Designing a minibinder around a loop tryptophan of a GntR family regulator

A tryptophan on a loop between two strands was the most distinctive residue of this site, offering a broad aromatic face next to a glycine. Nearby, the target's helices presented a row of arginines and a glutamate. The target was a GntR family transcriptional regulator from Actinomycetes, possibly just one domain of it, and the binder was a helical miniprotein of 75 residues.

Target sequence: MRVLDALSEDIREGRIGAGERIPSEAELCARFKVARETARRAVRELRERGVVYTEWGKGTFVRSAESNQGDA

Starting binder sequence: SNLSREEQIEIVARLLIEIYKNSGRKKLSAKELREKAYKFAEDALKYFDVEELIDDVEEDPEQTSRQAVEALENQ

Predicted starting complex, target first:
Amino acid sequence: MRVLDALSEDIREGRIGAGERIPSEAELCARFKVARETARRAVRELRERGVVYTEWGKGTFVRSAESNQGDA
Amino acid sequence: SNLSREEQIEIVARLLIEIYKNSGRKKLSAKELREKAYKFAEDALKYFDVEELIDDVEEDPEQTSRQAVEALENQ
């Protein structure tokens, strides 16, 4: 199972809720035994789909339908 | 990486200082900017490595710059 599919399922099933931080790139690499670029591509795809948003230096978070992107 | 934690903090802090200077903002003095940039770098490096932080800037420079300036001024 790809990193993207696993994260998407965790979010869809509510294991990572709106406003919660997804695992960092390093944590994803350790968990899935993949290279940095593989983990980065998965997170980039989630951002492109509008599922998550990234706040530089703080993390990547699950977007809600009522996201408050400006307050972070 | 062979970089000490202190060297990693300096790299990220200098990146923040450069971003702030390039923004044209003048709200923070040079001393305040340095203090806040080092604080932010120290906190960020608790969870992220330097490569990840730099790669993020390169991937979306406009958004990263906006976020960095706001964080420094509101810290």

All structures here were computed, and every change in binding reflects how a prediction rated the variant's interface, with nothing measured. Each variant added a mutation to the best design so far, called the reference, and was compared with it. Mutations always refer to the binder.

In the starting model, the binder's Leu16, Phe40, Leu53, Val57, Thr64 and Ala68 gathered around the target's Trp56, while Gln67 hydrogen-bonded to the target's backbone there. Acidic residues on the binder's third helix faced the target's Arg36, Arg40, Arg44 and Arg47.

Arg25Asp ranked about level with the starting design, which stayed the reference. Neither side chain made lasting contact with the target from this binder loop, which probably explains why even a charge reversal went unnoticed.

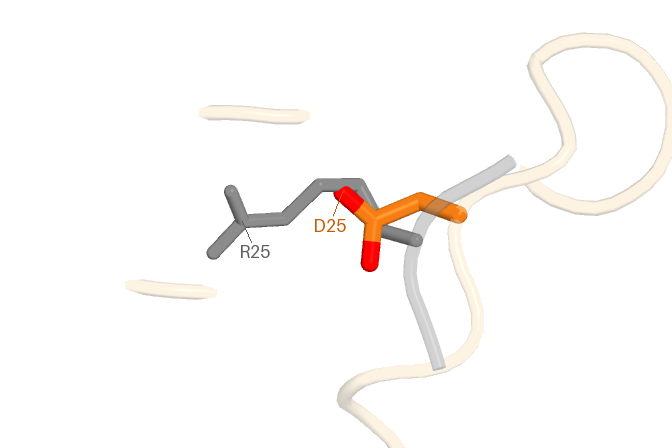
Arg25Asp, with no target residue near enough to draw; close-ups show the old side chain in gray, the new one in orange and target residues in blue. The close-ups each come from a single predicted structure, whose polar contacts are dashed; the text goes by what most predictions agree on, which may be fewer bonds.

Glu52Tyr ranked worse. The binder's Glu52, on the third helix, lay against the target's Glu25, an apparently awkward meeting of negative charges. Tyrosine removed that repulsion and also reached the target's Ala26 and Arg36, so the contacts did not explain the decline.

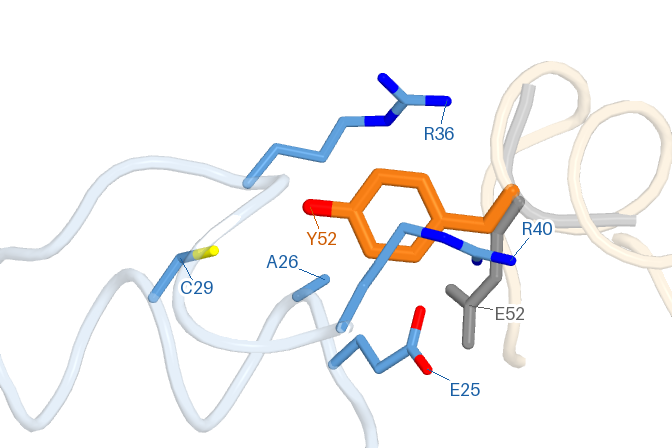
Glu52Tyr beside the target's Glu25, Ala26, Arg36 and Arg40.

Glu51Leu was predicted to be harmless, though no improvement. Glutamate and leucine alike only grazed the target's Arg36, suggesting that this third-helix position contributed little in the starting design.

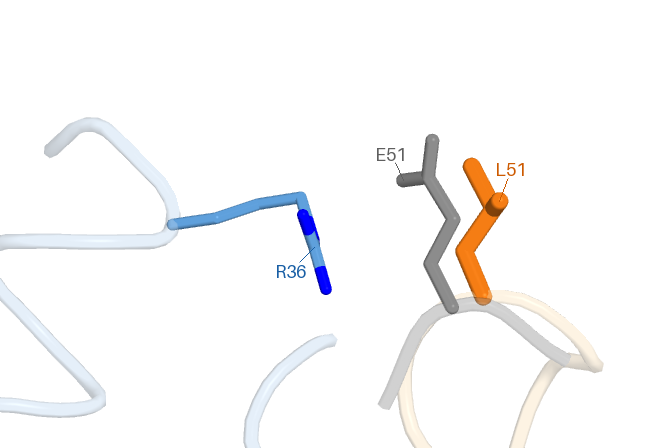
Glu51Leu near the target's Arg36.

Asp55Glu left the ranking essentially unchanged. The binder's aspartate had formed a salt bridge with the target's Arg36, and the longer glutamate paired with Arg40 instead. Trading one arginine for another seemed an even exchange.

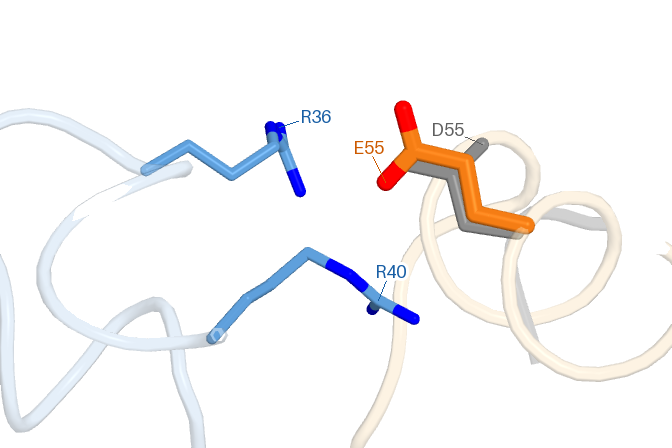
Asp55Glu with the target's Arg36 and Arg40.

Gln67Glu was predicted to be harmful. From the binder's fourth helix, glutamine had hydrogen-bonded to the backbone of the target's Thr54 and Trp56. Glutamate kept only the Trp56 bond, and the binder's Phe48 also lost touch with the target's Ser24. An amide can both donate and accept hydrogen bonds, whereas a carboxylate only accepts, which may be why glutamine suited this stretch of backbone.

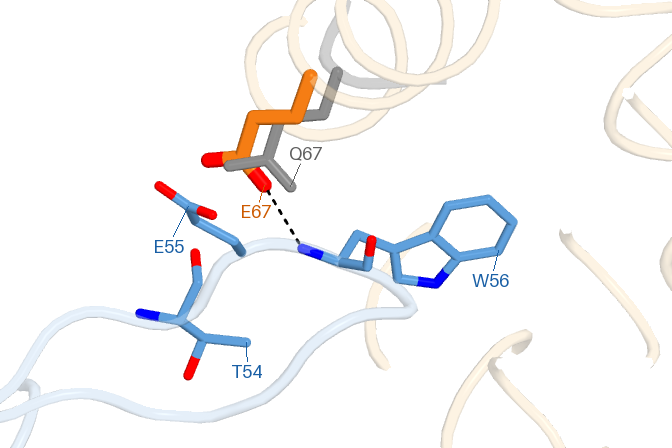
Gln67Glu alongside the target's Thr54, Glu55 and Trp56.

Leu53Gly ranked far worse. The leucine had rested against the target's Trp56 while its backbone hydrogen-bonded to the same residue. With glycine, the prediction could not place the binder reliably. Losing the nonpolar side chain was a likely cause, perhaps compounded by glycine loosening the third helix.

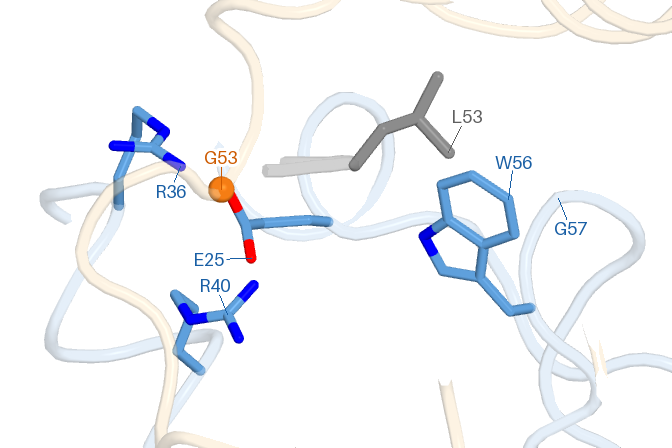
Leu53Gly laid onto the reference's pose, with the target's Glu25, Arg36, Arg40, Trp56 and Gly57.

Glu52Ile was predicted to be very harmful. In place of the glutamate's contact with the target's Glu25, there was no trustworthy binding arrangement to inspect. Both tyrosine and isoleucine had now fallen short, hinting that a flexible, polar side chain mattered more here than relief from the neighboring charge.

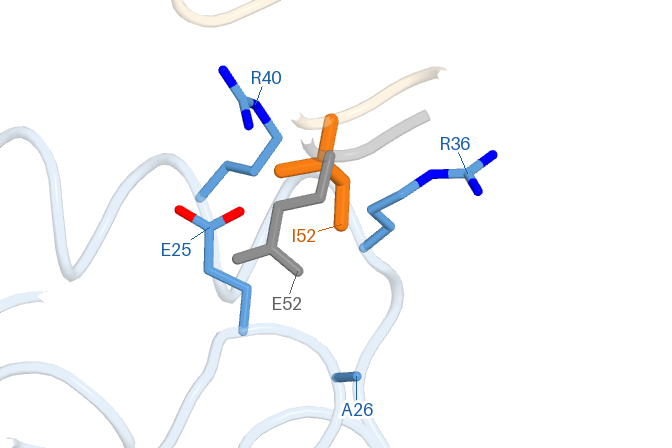
Glu52Ile with the target's Glu25, Ala26, Arg36 and Arg40.

Phe48Met ranked better and became the reference. From a binder loop, phenylalanine had touched the target's Ser24, Gly57, Lys58 and Gly59. Methionine kept the glycine contacts and exchanged the others for Trp56, while the binder's Glu51 settled against the target's Arg36. A flexible nonpolar chain may have followed the tryptophan loop more closely than a rigid ring could.

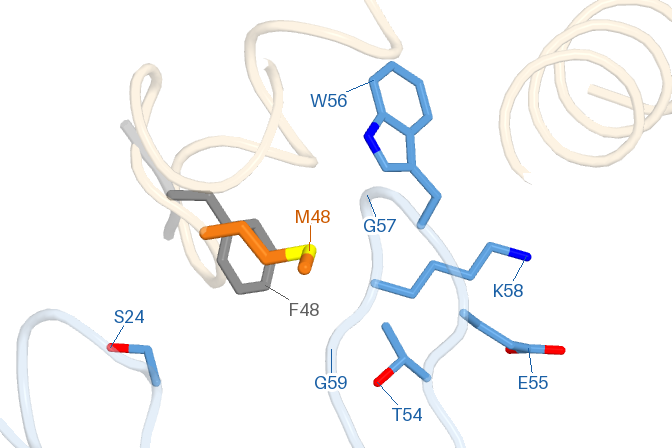
Phe48Met with the target's Ser24, Trp56, Gly57, Lys58 and Gly59.

Val57Gln made no real difference to the ranking, and valine stayed. Glutamine preserved this third-helix position's contact with the target's Trp56. The binder's Met48 and Asp56 lost their own contacts with the tryptophan, apparently at little cost.

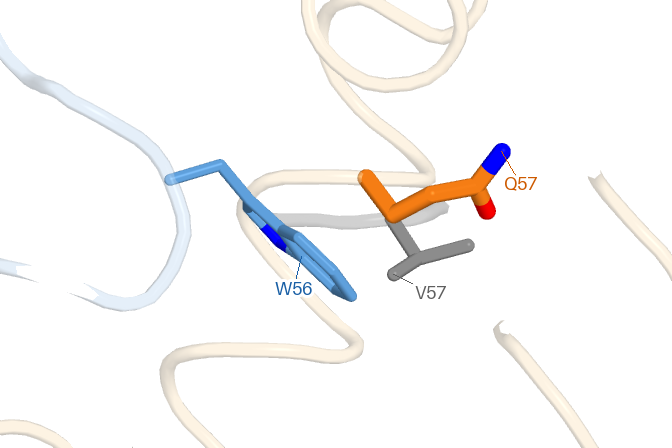
Val57Gln next to the target's Trp56.

Glu59Ser ranked far below the reference. The glutamate had reached from the third helix to form salt bridges with the target's Arg40 and Arg44, whereas the short, neutral serine held no stable contact. The binder's Asp56 also lost its bridge to Arg40, and Met48 parted from the target's Trp56. This suggested that Glu59 anchored the charged side of the interface.

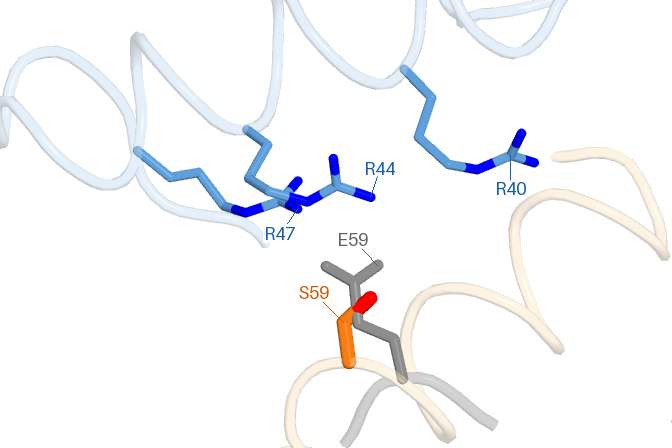
Glu59Ser facing the target's Arg40, Arg44 and Arg47.

Val57Leu was predicted to be harmful. Although larger than valine, leucine only brushed the target's Trp56. The binder's Met48 and Asp56 lost contact with that residue too, and Glu51 no longer rested on the target's Arg36. Glutamine had been tolerated, so leucine's bulky branched tip seemed a likelier problem than its length.

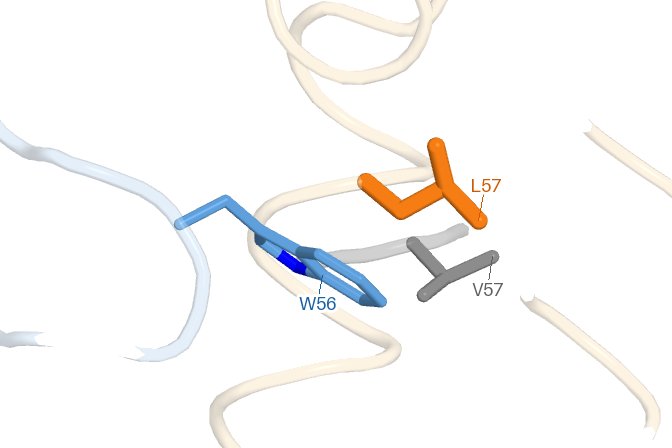
Val57Leu next to the target's Trp56.

Leu16Trp also ranked worse. Both side chains reached the target's Trp56 from the binder's first helix. With tryptophan, the binder's Ile19 joined the contact and Asp56 dropped out, so the large ring may have disturbed the fit of a pocket that was already well filled.

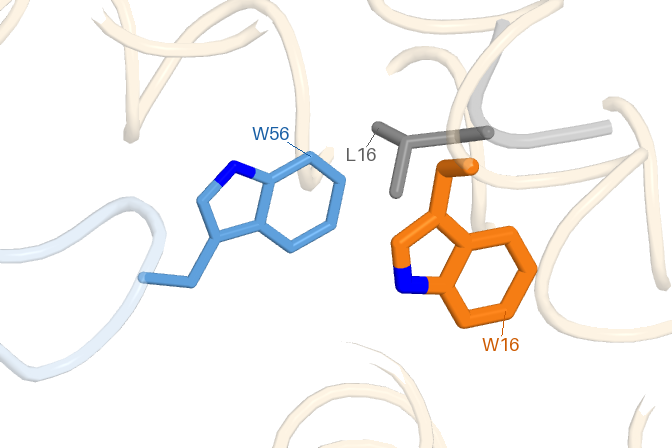
Leu16Trp with the target's Trp56.

Asp60Tyr ranked far better and became the reference, carrying Met48 with it. In the loop after the third helix, aspartate had found no regular partner on the target. Tyrosine lay against the target's Arg47, which also gained a salt bridge from the binder's Asp56 and a hydrogen bond from Gln63. Aromatic rings pair well with arginine's flat, charged end, and this one plausibly held Arg47 where its polar partners could reach it.

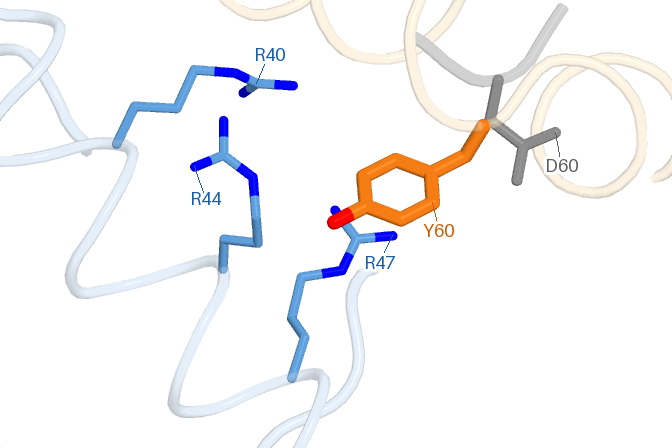
Asp60Tyr with the target's Arg40, Arg44 and Arg47.

Asp55Ser was predicted to be helpful and joined Met48 and Tyr60 in a new reference. By this stage the aspartate touched the target's Arg40 and hydrogen-bonded to it through the backbone, without a salt bridge. Serine did the same, leaving the gain unexplained by contacts. Given the earlier neutral result with glutamate, shedding an unused charge from an acidic helix was one possibility.

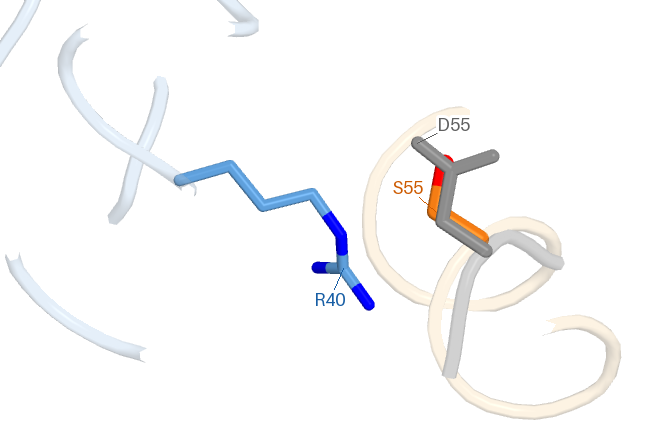
Asp55Ser beside the target's Arg40.

Leu53Gln ranked worse. Glutamine kept both the backbone hydrogen bond and the contact with the target's Trp56, and the binder's Asp56 even moved away from the like charge of the target's Glu25. Taken with the glycine result, this suggested that the position needed a substantial nonpolar side chain against the ring.

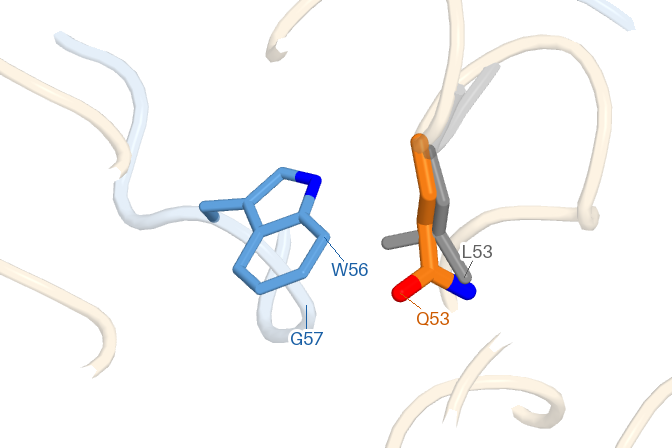
Leu53Gln with the target's Trp56 and Gly57.

Asp49Thr was predicted to be harmful. This binder loop residue had formed a salt bridge with the target's Arg36, while threonine merely skimmed the target's Ala26. The binder's Glu51 lost its own bridge to Arg36, and Met48 lost contact with the target's Trp56. New hydrogen bonds to Arg36 from the binder's Ser55 and the Glu51 backbone apparently could not replace the charge pairing.

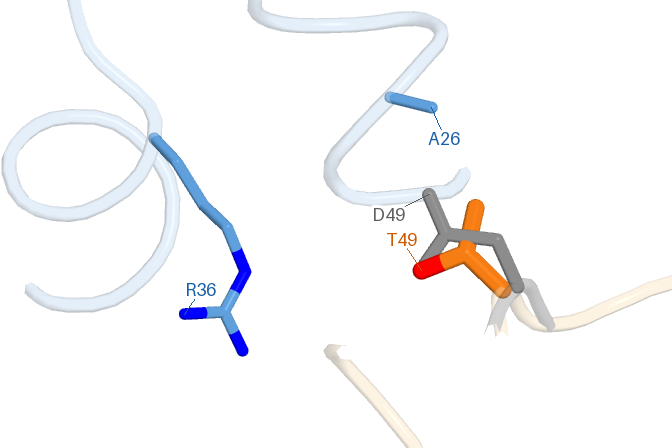
Asp49Thr near the target's Ala26 and Arg36.

Leu16Ala ranked about the same as the reference, which kept its leucine. Alanine no longer made consistent contact with the target's Trp56, but the binder's Ile19 reached the ring and Gln67 touched the target's Glu55. Neighbors seemed able to compensate for a smaller residue here more readily than they had accommodated a larger one.

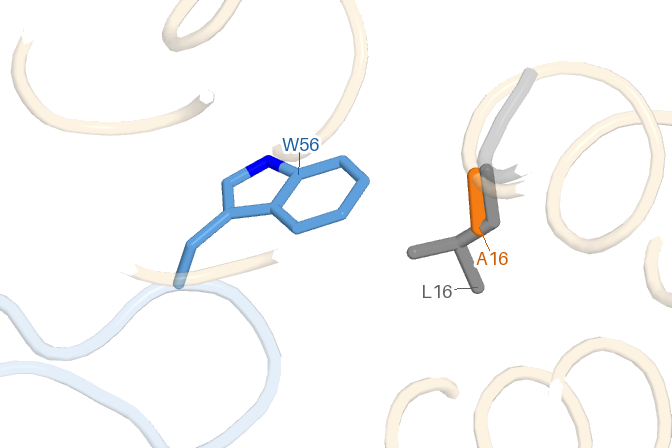
Leu16Ala with the target's Trp56.

Gln67Trp ranked worse. The new ring lay against the target's Glu55 and Trp56, and the binder's Asp56 regained contact with Trp56. As with glutamate, however, the hydrogen bond to the target's Trp56 backbone survived while the one to Thr54 vanished. The binder's Gln63 also lost its bond to the target's Arg47. Extra surface contact appeared a poor substitute for the glutamine's backbone pairing.

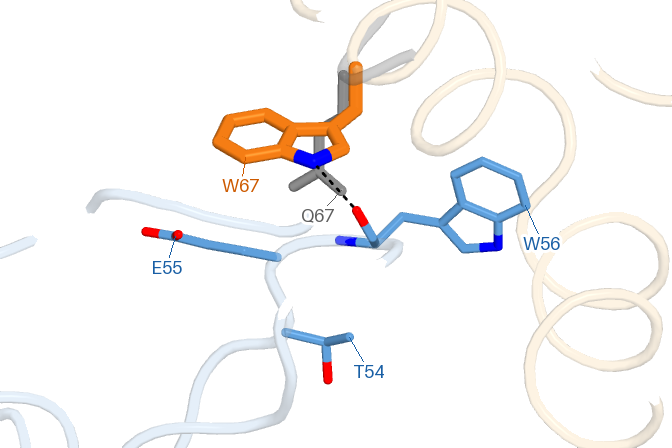
Gln67Trp alongside the target's Thr54, Glu55 and Trp56.

Val57Ala was predicted to be harmless but brought no gain, so it was not kept. Alanine still touched the target's Trp56, and the binder's Asp56 came against that residue while moving away from the target's Glu25. Valine, glutamine and alanine all maintained contact with the ring, which may explain why they were tolerated and leucine was not.

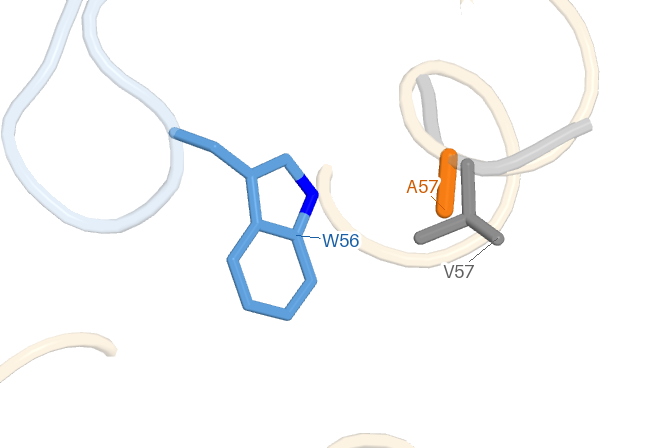
Val57Ala next to the target's Trp56.

The best design overall was Phe48Met + Asp55Ser + Asp60Tyr. It ranked far better than the start, and its interface was predicted with confidence.

Final binder sequence: SNLSREEQIEIVARLLIEIYKNSGRKKLSAKELREKAYKFAEDALKYMDVEELISDVEEYPEQTSRQAVEALENQ

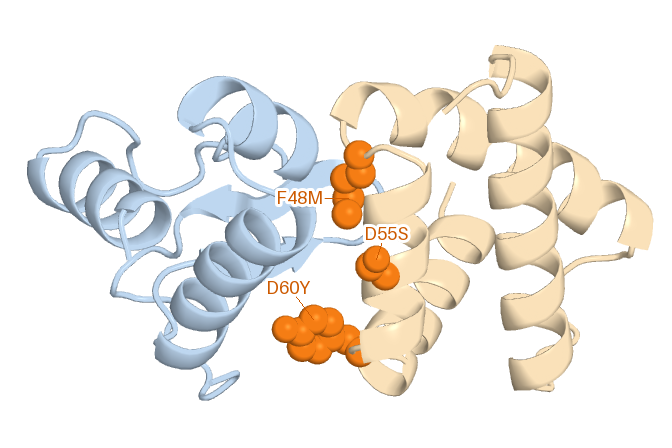
The whole final complex, with the target in pale blue, the binder in pale orange and the side chains that differ from the start as orange spheres.

The predictions favored a binder that enclosed the target's Trp56 in a mostly nonpolar pocket. Binder position 53 did best with leucine, and position 48 preferred methionine to phenylalanine along the tryptophan's loop. Positions 16 and 57 could shrink to alanine, but tryptophan at 16 and leucine at 57 were disfavored. Beside the pocket, glutamine at 67 was the best match for the backbone of the target's Thr54 and Trp56. The binder's Leu15, Phe40, Ala44, Thr64 and Ala68 also touched the tryptophan loop, though they were never varied.

Along the target's arginines, the predictions favored well-placed acids and an aromatic ring: the binder's Asp49 for Arg36, Glu59 for Arg40 and Arg44, and Tyr60 for Arg47, supported by Asp56 and Gln63. Position 55 did better with a small, neutral serine. The changes to avoid were removing the charge at binder position 49 or 59, putting glycine or glutamine at 53, giving up the amide at 67, and replacing Glu52 with a hydrophobic residue, however uncomfortable it looked beside the target's Glu25.